# Designing a minibinder for a DUF5082 family protein

The target is a DUF5082 family protein from Ligilactobacillus ruminis, possibly a single domain of it. Its binding site is largely helical, with hydrophobic side chains set among many lysines and arginines.

Target sequence: MSNKTDAITRTKSYRRKISRNRSNIQKKYVEISKLKRKIERLEKANSRLTSIRNSTYGAWSSDFNKIKSMRYKDFKGDQRTKFNNSLARIEHEAKLWENKTGDQSDKIRNKIVQLRNEVASRECDISNLRSMISIYESMVKTLEG

The starting binder has 63 residues and forms two helices joined by an acidic loop.

Starting sequence: MDDFFRPLLDEQTDVVTDWVEDDDDDDDDEEEEELEEKLIELGDQAADILKEALAELLRRLES

Co-folded model of the target and the binder:
């Protein structure tokens, strides 16, 4: 009587732990799904940002170099100085935009790495929860006999 | 005048920050589409600014 009651109590406790761990696994899958969706959005954003950066600067740079090679036509004194200053400023601003846009792409890539690590951590948690469920199921089998 | 990319860069930074730091829940597809459209608009604005700067330089060479 006492041993049978103890076995029933212990079995109920293990079944509660199994149910809780299964619930936690489902929560982890939901979190992983959200993380993976965020990663997909960031990968798409980075691809578009990179495409915009490269196509815009590439086309501009080709045209700018043509104008730069023409700059010494019959300009005099102050006009030549002002034109050269305009060239230098425009080139500086274009390079600044390209460089800063590259920094923005790097921020997106770093976030993607962070999110991938969070997915891996949750996958590890699921593996551990499944191992514990397997142990509890074995204990229940032994008790029920 | 002074910084013809500065306002554009600030807006690009805000869009990227929203994507990176958005710790959201859902319906991210609609929000993502708005952010993506904004980024494309900003890229087109950058191309227009650069094209206008080159056109002005070319006009100066002809005068």
């Amino acid at each position: 009587m006492s041993n049978k009651t103890d076995a029933i109590t212990r079995t109920k406790s293990y079944r509660r732990k199994i149910s809780r761990n299964r619930s936690n696994i489902q929560k982890k899958y939901v979190e992983i799904s959200k993380l993976k969706r965020k990663i997909e959005r960031l990968e798409k954003a980075n691809s578009r940002l990179t495409s915009i950066r490269n196509s815009t600067y590439g086309a501009w740079s080709s045209d700018f170099n043509k104008i730069k090679s023409m700059r010494y036509k019959d300009f005099k004194g102050d006009q030549r100085t002002k034109f050269n200053n305009s060239l230098a400023r425009i080139e500086h601003e274009a390079k600044l935009w390209e460089n800063k846009t590259g920094d923005q792409s790097d921020k997106i890539r770093n976030k993607i790495v962070q999110l991938r690590n969070e997915v891996a951590s949750r996958e590890c948690d699921i593996s551990n929860l499944r191992s514990m469920i397997s142990i509890y199921e074995s204990m229940v089998k032994t008790l029920e006999g | 005048m002074d910084d013809f990319f500065r306002p554009l860069l600030d807006e690009q930074t805000d869009v990227v920050t929203d994507w990176v730091e958005d710790d959201d829940d859902d319906d991210d597809d609609e929000e993502e589409e708005e952010l993506e459209e904004k980024l494309i608009e900003l890229g087109d604005q950058a191309a227009d600014i650069l094209k206008e700067a080159l056109a002005e330089l070319l006009r100066r060479l002809e005068s």

None of these binders has been made or tested; all structures and binding effects are predictions. Each step mutates the working design, the best binder so far, and mutations carry forward only when the variant replaces it.

## Helix 1 and the end of helix 2

Problem 1. Could you tell me whether Gln12Val/Val16Phe improves the binder's predicted affinity?

Solution. No, predicted affinity drops sharply. In the binder's helix 1, Gln12 hydrogen-bonds to target Trp97, Thr101 and Gln104, while Val16 rests against target Gln104 and Ile108. The variant cannot be placed reliably. Valine's side chain cannot make those bonds, and phenylalanine may crowd the site, but their effects are inseparable here.

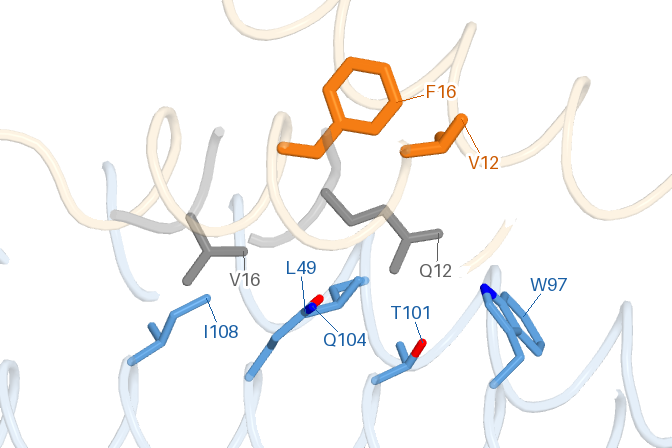
Gln12Val/Val16Phe laid onto the earlier pose near target Trp97, Thr101, Gln104 and Ile108, with old side chains gray, new ones orange and target residues blue. Throughout, dashed lines are the polar contacts of just the one model drawn; the text counts only contacts that most of the models share.

Problem 2. Would Asp25Ser/Ala46Ser/Leu61Phe likely compromise the binder's hold on the target?

Solution. Unlikely; the predicted hold stays about the same. Binder Ser46 adds a hydrogen bond to target Trp97, but binder Gln12 loses its own. At the end of helix 2, Phe61 keeps target Phe75 and Phe83 and trades Met70 for Gln79 and Lys82. Ser25, in the binder's loop, only grazes the target. Gains and losses may cancel.

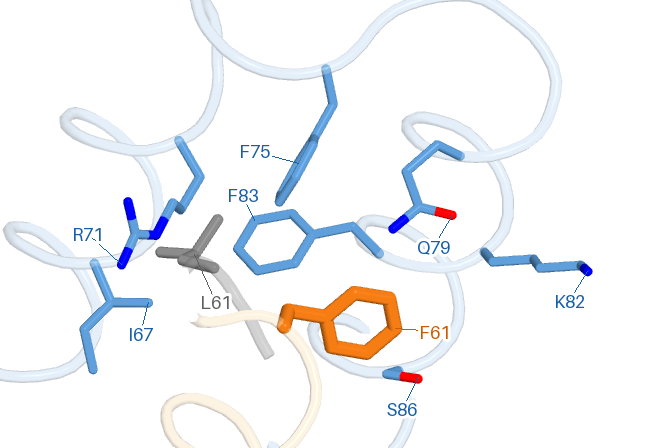
Leu61Phe beside target Phe75, Gln79, Lys82 and Phe83.

Problem 3. Is Asp2Ser/Glu32Asp/Leu61Tyr predicted to bind more strongly than the working design?

Solution. Yes, stronger in the model, and it becomes the working design. Binder Tyr61 covers the same patch as phenylalanine did and adds a backbone hydrogen bond to target Lys73. Binder Asp32 forms a salt bridge with target Arg41, where glutamate only packed, while Ser2 gives up a backbone bond to target Arg89. The new pairings may outweigh the losses, though no mutation can be credited alone.

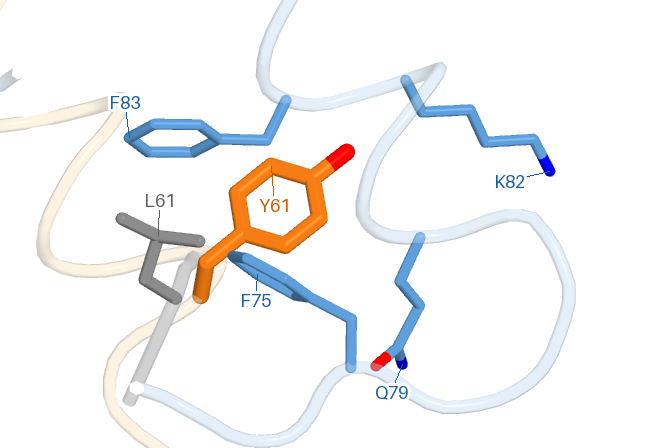
Leu61Tyr near target Phe75, Gln79, Lys82 and Phe83, with the old binder laid onto the new pose.

Problem 4. Is predicted binding better after Asp24Pro/Leu54Ile/Tyr61Phe, or not?

Solution. It is predicted to be worse. Binder Ile54 keeps target Phe64 and Ile67 but loses Ile90, and binder Phe61 packs as before without the backbone bond to target Lys73. Either loss could matter, as could stiffening the binder's loop with Pro24, which only brushes target Lys34.

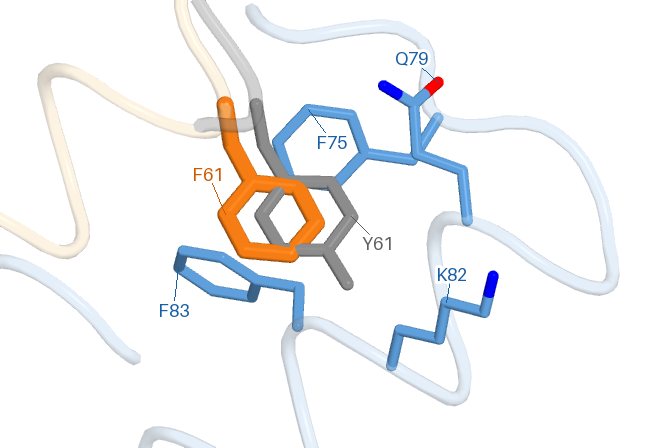
Tyr61Phe against target Phe75, Gln79, Lys82 and Phe83.

## Contacts along both helices

Problem 5. Does Asp3Glu/Gln12Ser/Asp27Glu improve predicted affinity?

Solution. No, computed affinity falls steeply. The shorter binder Ser12 keeps the hydrogen bond to target Gln104 but not those to Trp97 and Thr101. Binder Phe5 and Ala46 also lose target Trp60. In this pose, those losses may outweigh the new salt bridge from loop residue Glu27 to target Arg37. Binder position 3 remains peripheral.

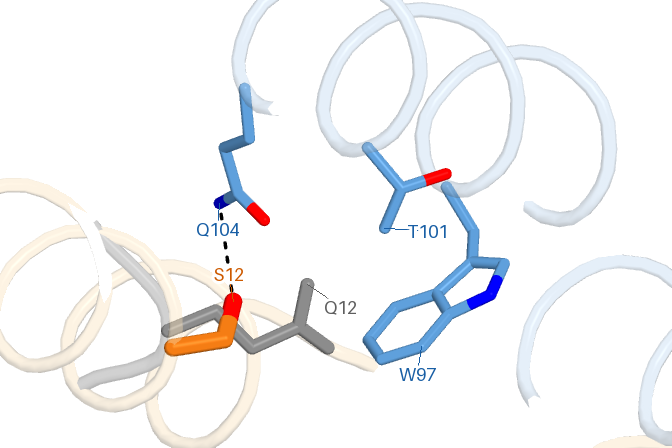
Gln12Ser facing target Trp97, Thr101 and Gln104.

Problem 6. Would Leu39Phe/Glu62Leu likely compromise the hold?

Solution. Yes, the modelled hold is much weaker. Both binder positions previously made only glancing contact; now Phe39 presses on target Leu49, and Leu62 on target Tyr72 and Phe75. However, binder Phe5 and Ala46 lose target Trp60, and binder Glu36 stops packing against target Arg48. The added hydrophobic contacts may disturb the fit elsewhere.

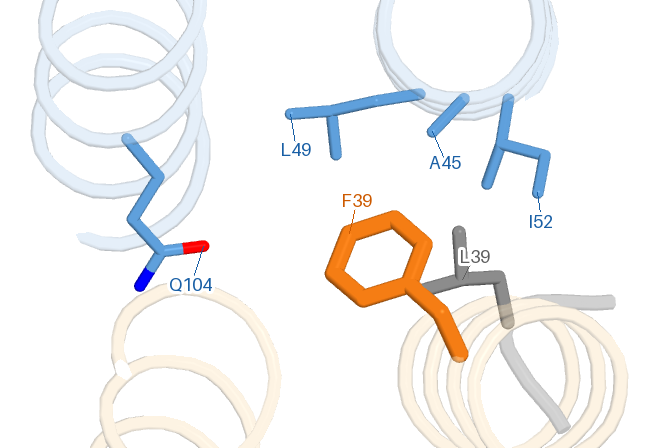
Leu39Phe near target Ala45, Leu49 and Ile52.

Problem 7. Is Arg6His/Gly43Val/Tyr61Phe a stronger predicted binder than the working design?

Solution. Yes, it is predicted to be stronger and becomes the working design. Binder His6 hydrogen-bonds to target Glu93, whereas arginine had no consistent partner. In helix 2, Val43 packs against target Leu49 and Ile52, plausibly filling space that glycine left empty. Binder Phe61 keeps target Phe75, Lys82 and Phe83 but loses Gln79 and the Lys73 bond. The pose also shifts, leaving binder Gln12 bonded only to target Gln104.

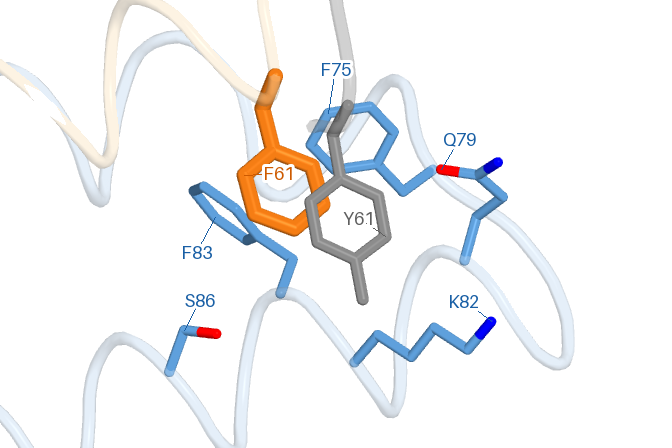
Tyr61Phe near target Phe75, Lys82 and Phe83.

Problem 8. Is computed binding better after Gln12Ser/Leu57Phe, or not?

Solution. Better, the model predicts, and this becomes the working design. Binder Phe57 keeps leucine's contacts with target Ser86, Leu87 and Ile90 and extends to Ile67 and Phe83, so the ring seems to fill this hydrophobic patch more fully. Binder Ser12 preserves the bond to target Gln104. Unlike in step 5, glutamine has no other bonds to lose, which may explain why serine is now tolerated.

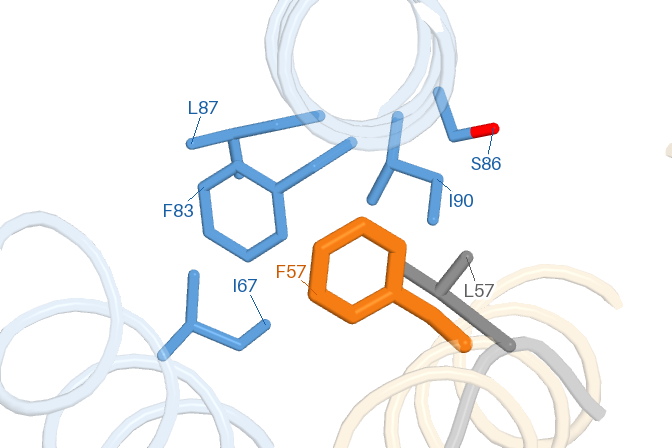
Leu57Phe among target Ile67, Phe83, Ser86, Leu87 and Ile90.

## Helix 2 and the target's hydrophobic groove

Problem 9. Could you tell me whether Leu50Gly/Leu54Ile improves modelled affinity?

Solution. No, modelled affinity drops. Binder Leu50 nestles among target Trp60, Glu93, Ala94 and Trp97, whereas glycine hardly reaches Trp60. Binder Ile54 again loses target Ile90. Glycine probably leaves a cavity and may also destabilize the helix.

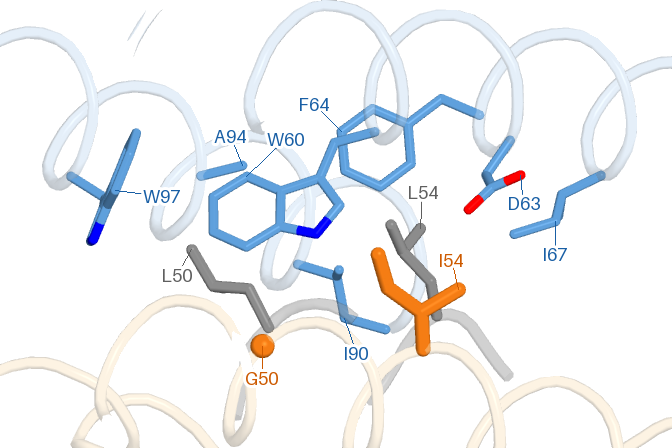
Leu50Gly/Leu54Ile near target Trp60, Phe64, Ile90 and Trp97.

Problem 10. Would Asp24Pro/Leu50Gly/Leu58Arg likely compromise the hold?

Solution. Yes, the predicted hold weakens greatly. Binder Gly50 again vacates the space between the target's tryptophans. Binder Arg58 exchanges packing on target Asp63 and Lys66 for a salt bridge with Asp63, and Pro24 gains contact with target Leu35. Neither appears to compensate, though the contacts do not explain why this drop is so large.

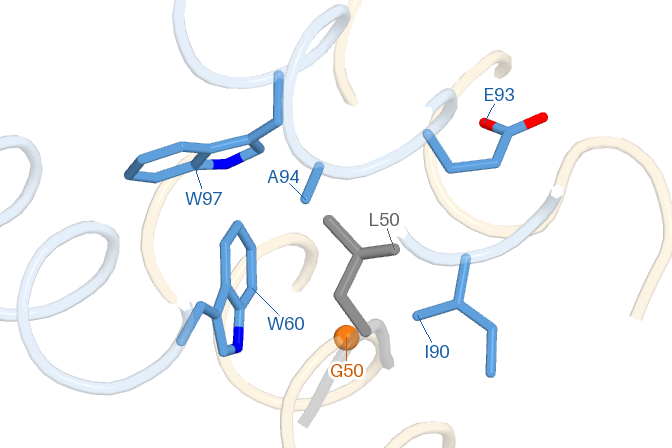
Leu50Gly near target Trp60, Glu93, Ala94 and Trp97.

Problem 11. Is Trp19Gly/Glu36Tyr/Phe57Arg predicted to bind more strongly than the working design?

Solution. No, it is predicted to be far weaker, and no dependable pose emerges. The mutations remove binder Trp19's packing on target Leu42 and Ala45, Glu36's salt bridges with target Lys44 and Arg48, and Phe57's ring from its hydrophobic patch. Burying arginine there would probably be costly, but any of these changes could contribute.

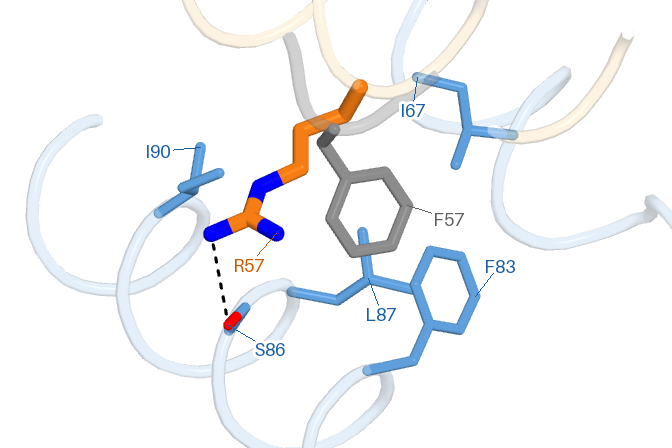
Phe57Arg with target Ile67, Phe83, Leu87 and Ile90.

Problem 12. Is modelled binding better after Asp27Leu/Leu50Gly/Glu62Leu, or not?

Solution. It is worse in the model. Binder Leu27 cannot keep aspartate's salt bridge with target Lys38, and Leu62 lacks glutamate's contact with target Met70. Binder Gly50 again gives up the packing between target Trp60 and Trp97, making it a recurring suspect.

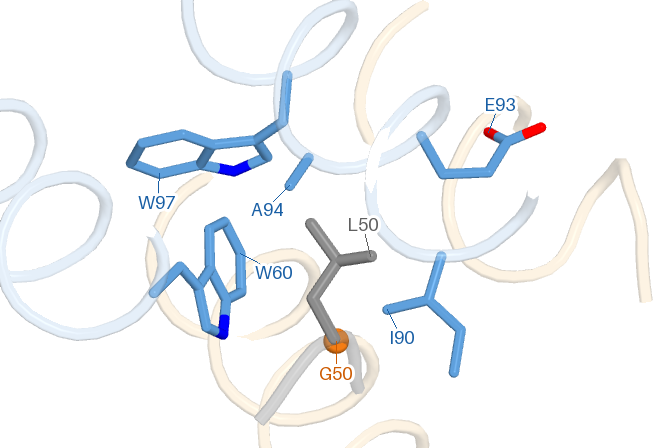
Leu50Gly facing target Trp60, Ala94 and Trp97.

Problem 13. Does Met1Phe/Leu50Gly/Leu58Lys improve computed affinity?

Solution. No, computed affinity falls. At the binder's N-terminus, Phe1 keeps target Glu93 but loses Arg89. Binder Lys58 pairs with target Asp63 and leans on Ile67. As in step 10, a new salt bridge here does not seem to offset the packing lost with Leu50.

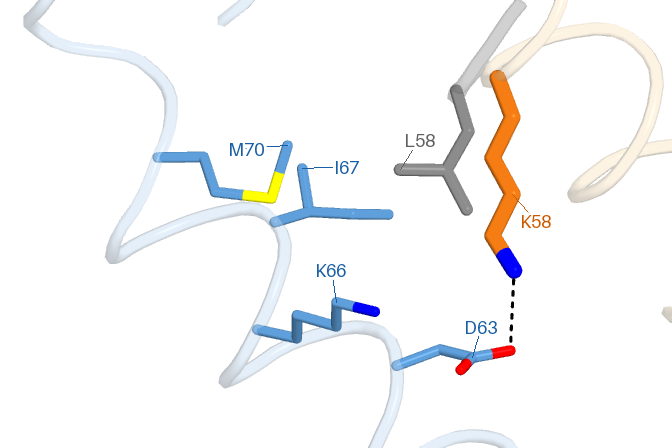
Leu58Lys near target Asp63, Lys66 and Ile67.

## The middle of helix 2 and its surroundings

Problem 14. Would Asp27Leu/Leu54Ile/Glu62Leu likely compromise the hold?

Solution. Unlikely; the modelled hold is about unchanged. Binder Leu27 loses the bridge to target Lys38, and Leu62 moves from target Met70 to Ile67. Binder Ile54 retains target Trp60 and Phe64 while losing Asp63 and Ile90. All three mutations also appear beside Leu50Gly in step 9 or 12, so their tolerance here points to the glycine as the main cost there.

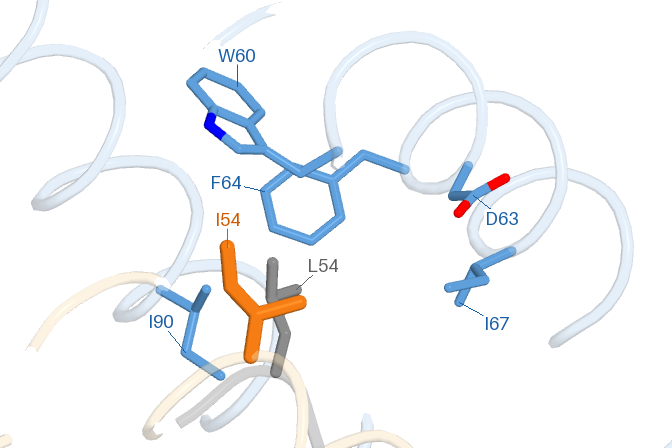
Leu54Ile beside target Trp60, Asp63, Phe64 and Ile90.

Problem 15. Is Thr17Asn/Leu50Gly a stronger predicted binder than the working design?

Solution. No, it is predicted to be weaker. In helix 1, Asn17 preserves threonine's hydrogen bond to target Lys107, so the gap at binder position 50 is the likelier cause. Binder Met1 and His6 also lose interactions with target Glu93, suggesting that Leu50 helps seat the neighboring N-terminal region.

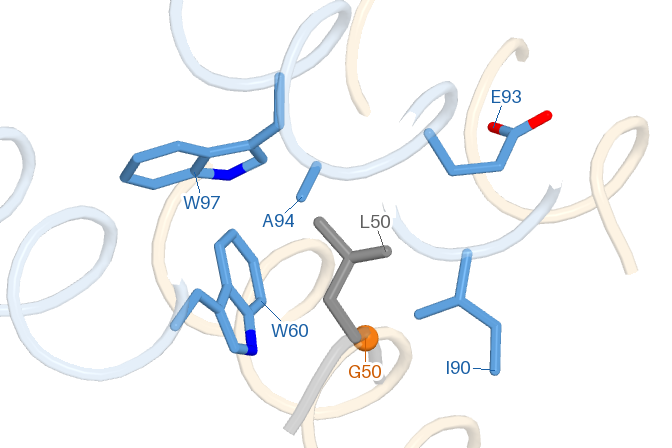
Leu50Gly with target Trp60, Ile90, Glu93 and Trp97.

Problem 16. Is predicted binding better after Glu36Pro/Glu37Asn/Leu50Trp, or not?

Solution. It is predicted to be worse. Binder Trp50 keeps leucine's partners and adds target Thr56 and Tyr57. However, binder Pro36 loses the salt bridges to target Lys44 and Arg48, and Asn37 swaps its own Arg48 bridge for a hydrogen bond. Proline may also distort helix 2, so tryptophan's own effect remains unclear.

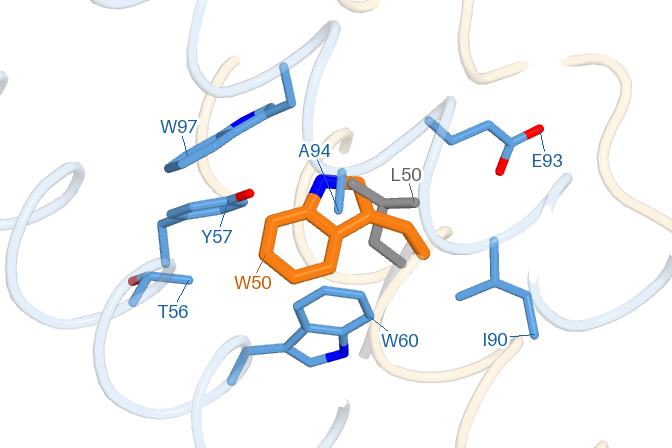
Leu50Trp among target Thr56, Tyr57, Trp60 and Trp97.

Problem 17. Could you tell me whether Ala46Ser/Lys51Ala improves predicted affinity?

Solution. No, predicted affinity is roughly steady. Binder Ser46 hydrogen-bonds to target Trp97, while binder Val43 loses its backbone bond to that residue, so this may be an even trade, as in step 2. Binder position 51 only skims target Trp60 with either side chain.

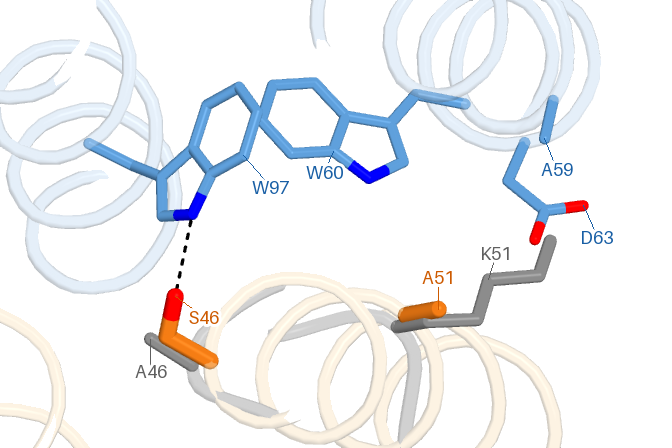
Ala46Ser/Lys51Ala near target Ala59, Trp60 and Trp97.

## The whole interface

The best design comes from step 8 and differs from the start by Asp2Ser/Arg6His/Gln12Ser/Glu32Asp/Gly43Val/Leu57Phe/Leu61Phe. It is predicted to bind far better, with a confidently modelled interface.

Final sequence: MSDFFHPLLDESTDVVTDWVEDDDDDDDDEEDEELEEKLIELVDQAADILKEALAEFLRRFES

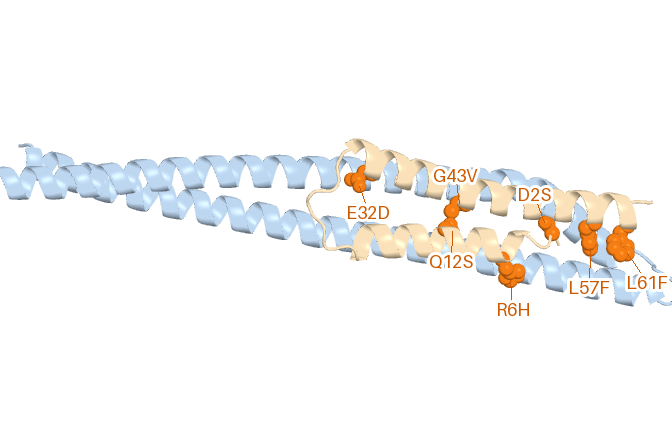
The final complex, with the target pale blue, the binder pale orange and side chains that differ from the start as orange spheres.

The predictions favor a hydrophobic stripe along the binder's helix 2: Val43 against target Leu49, Leu50 between target Trp60 and Trp97, Leu54 against target Phe64, Phe57 beside target Ile67 and Leu87, and an aromatic ring at position 61 against target Phe75 and Phe83. Leu50 has the most consistent support, although no mutation was tried alone.

On helix 1, the favored design packs Phe5 and Leu9 against target Trp97 and Trp19 against target Leu42, with hydrogen bonds from His6 to target Glu93 and from Ser12 to target Gln104. Acidic binder residues, especially Asp32, Glu36 and Glu37, complement target Lys38, Lys44 and Arg48.

The predictions argue most clearly against glycine at binder position 50. More tentatively, they disfavor a charge at 57, proline at 36, and added bulk at 16 or 39. They favor keeping the hydrophobic groove filled over adding contacts at its edge.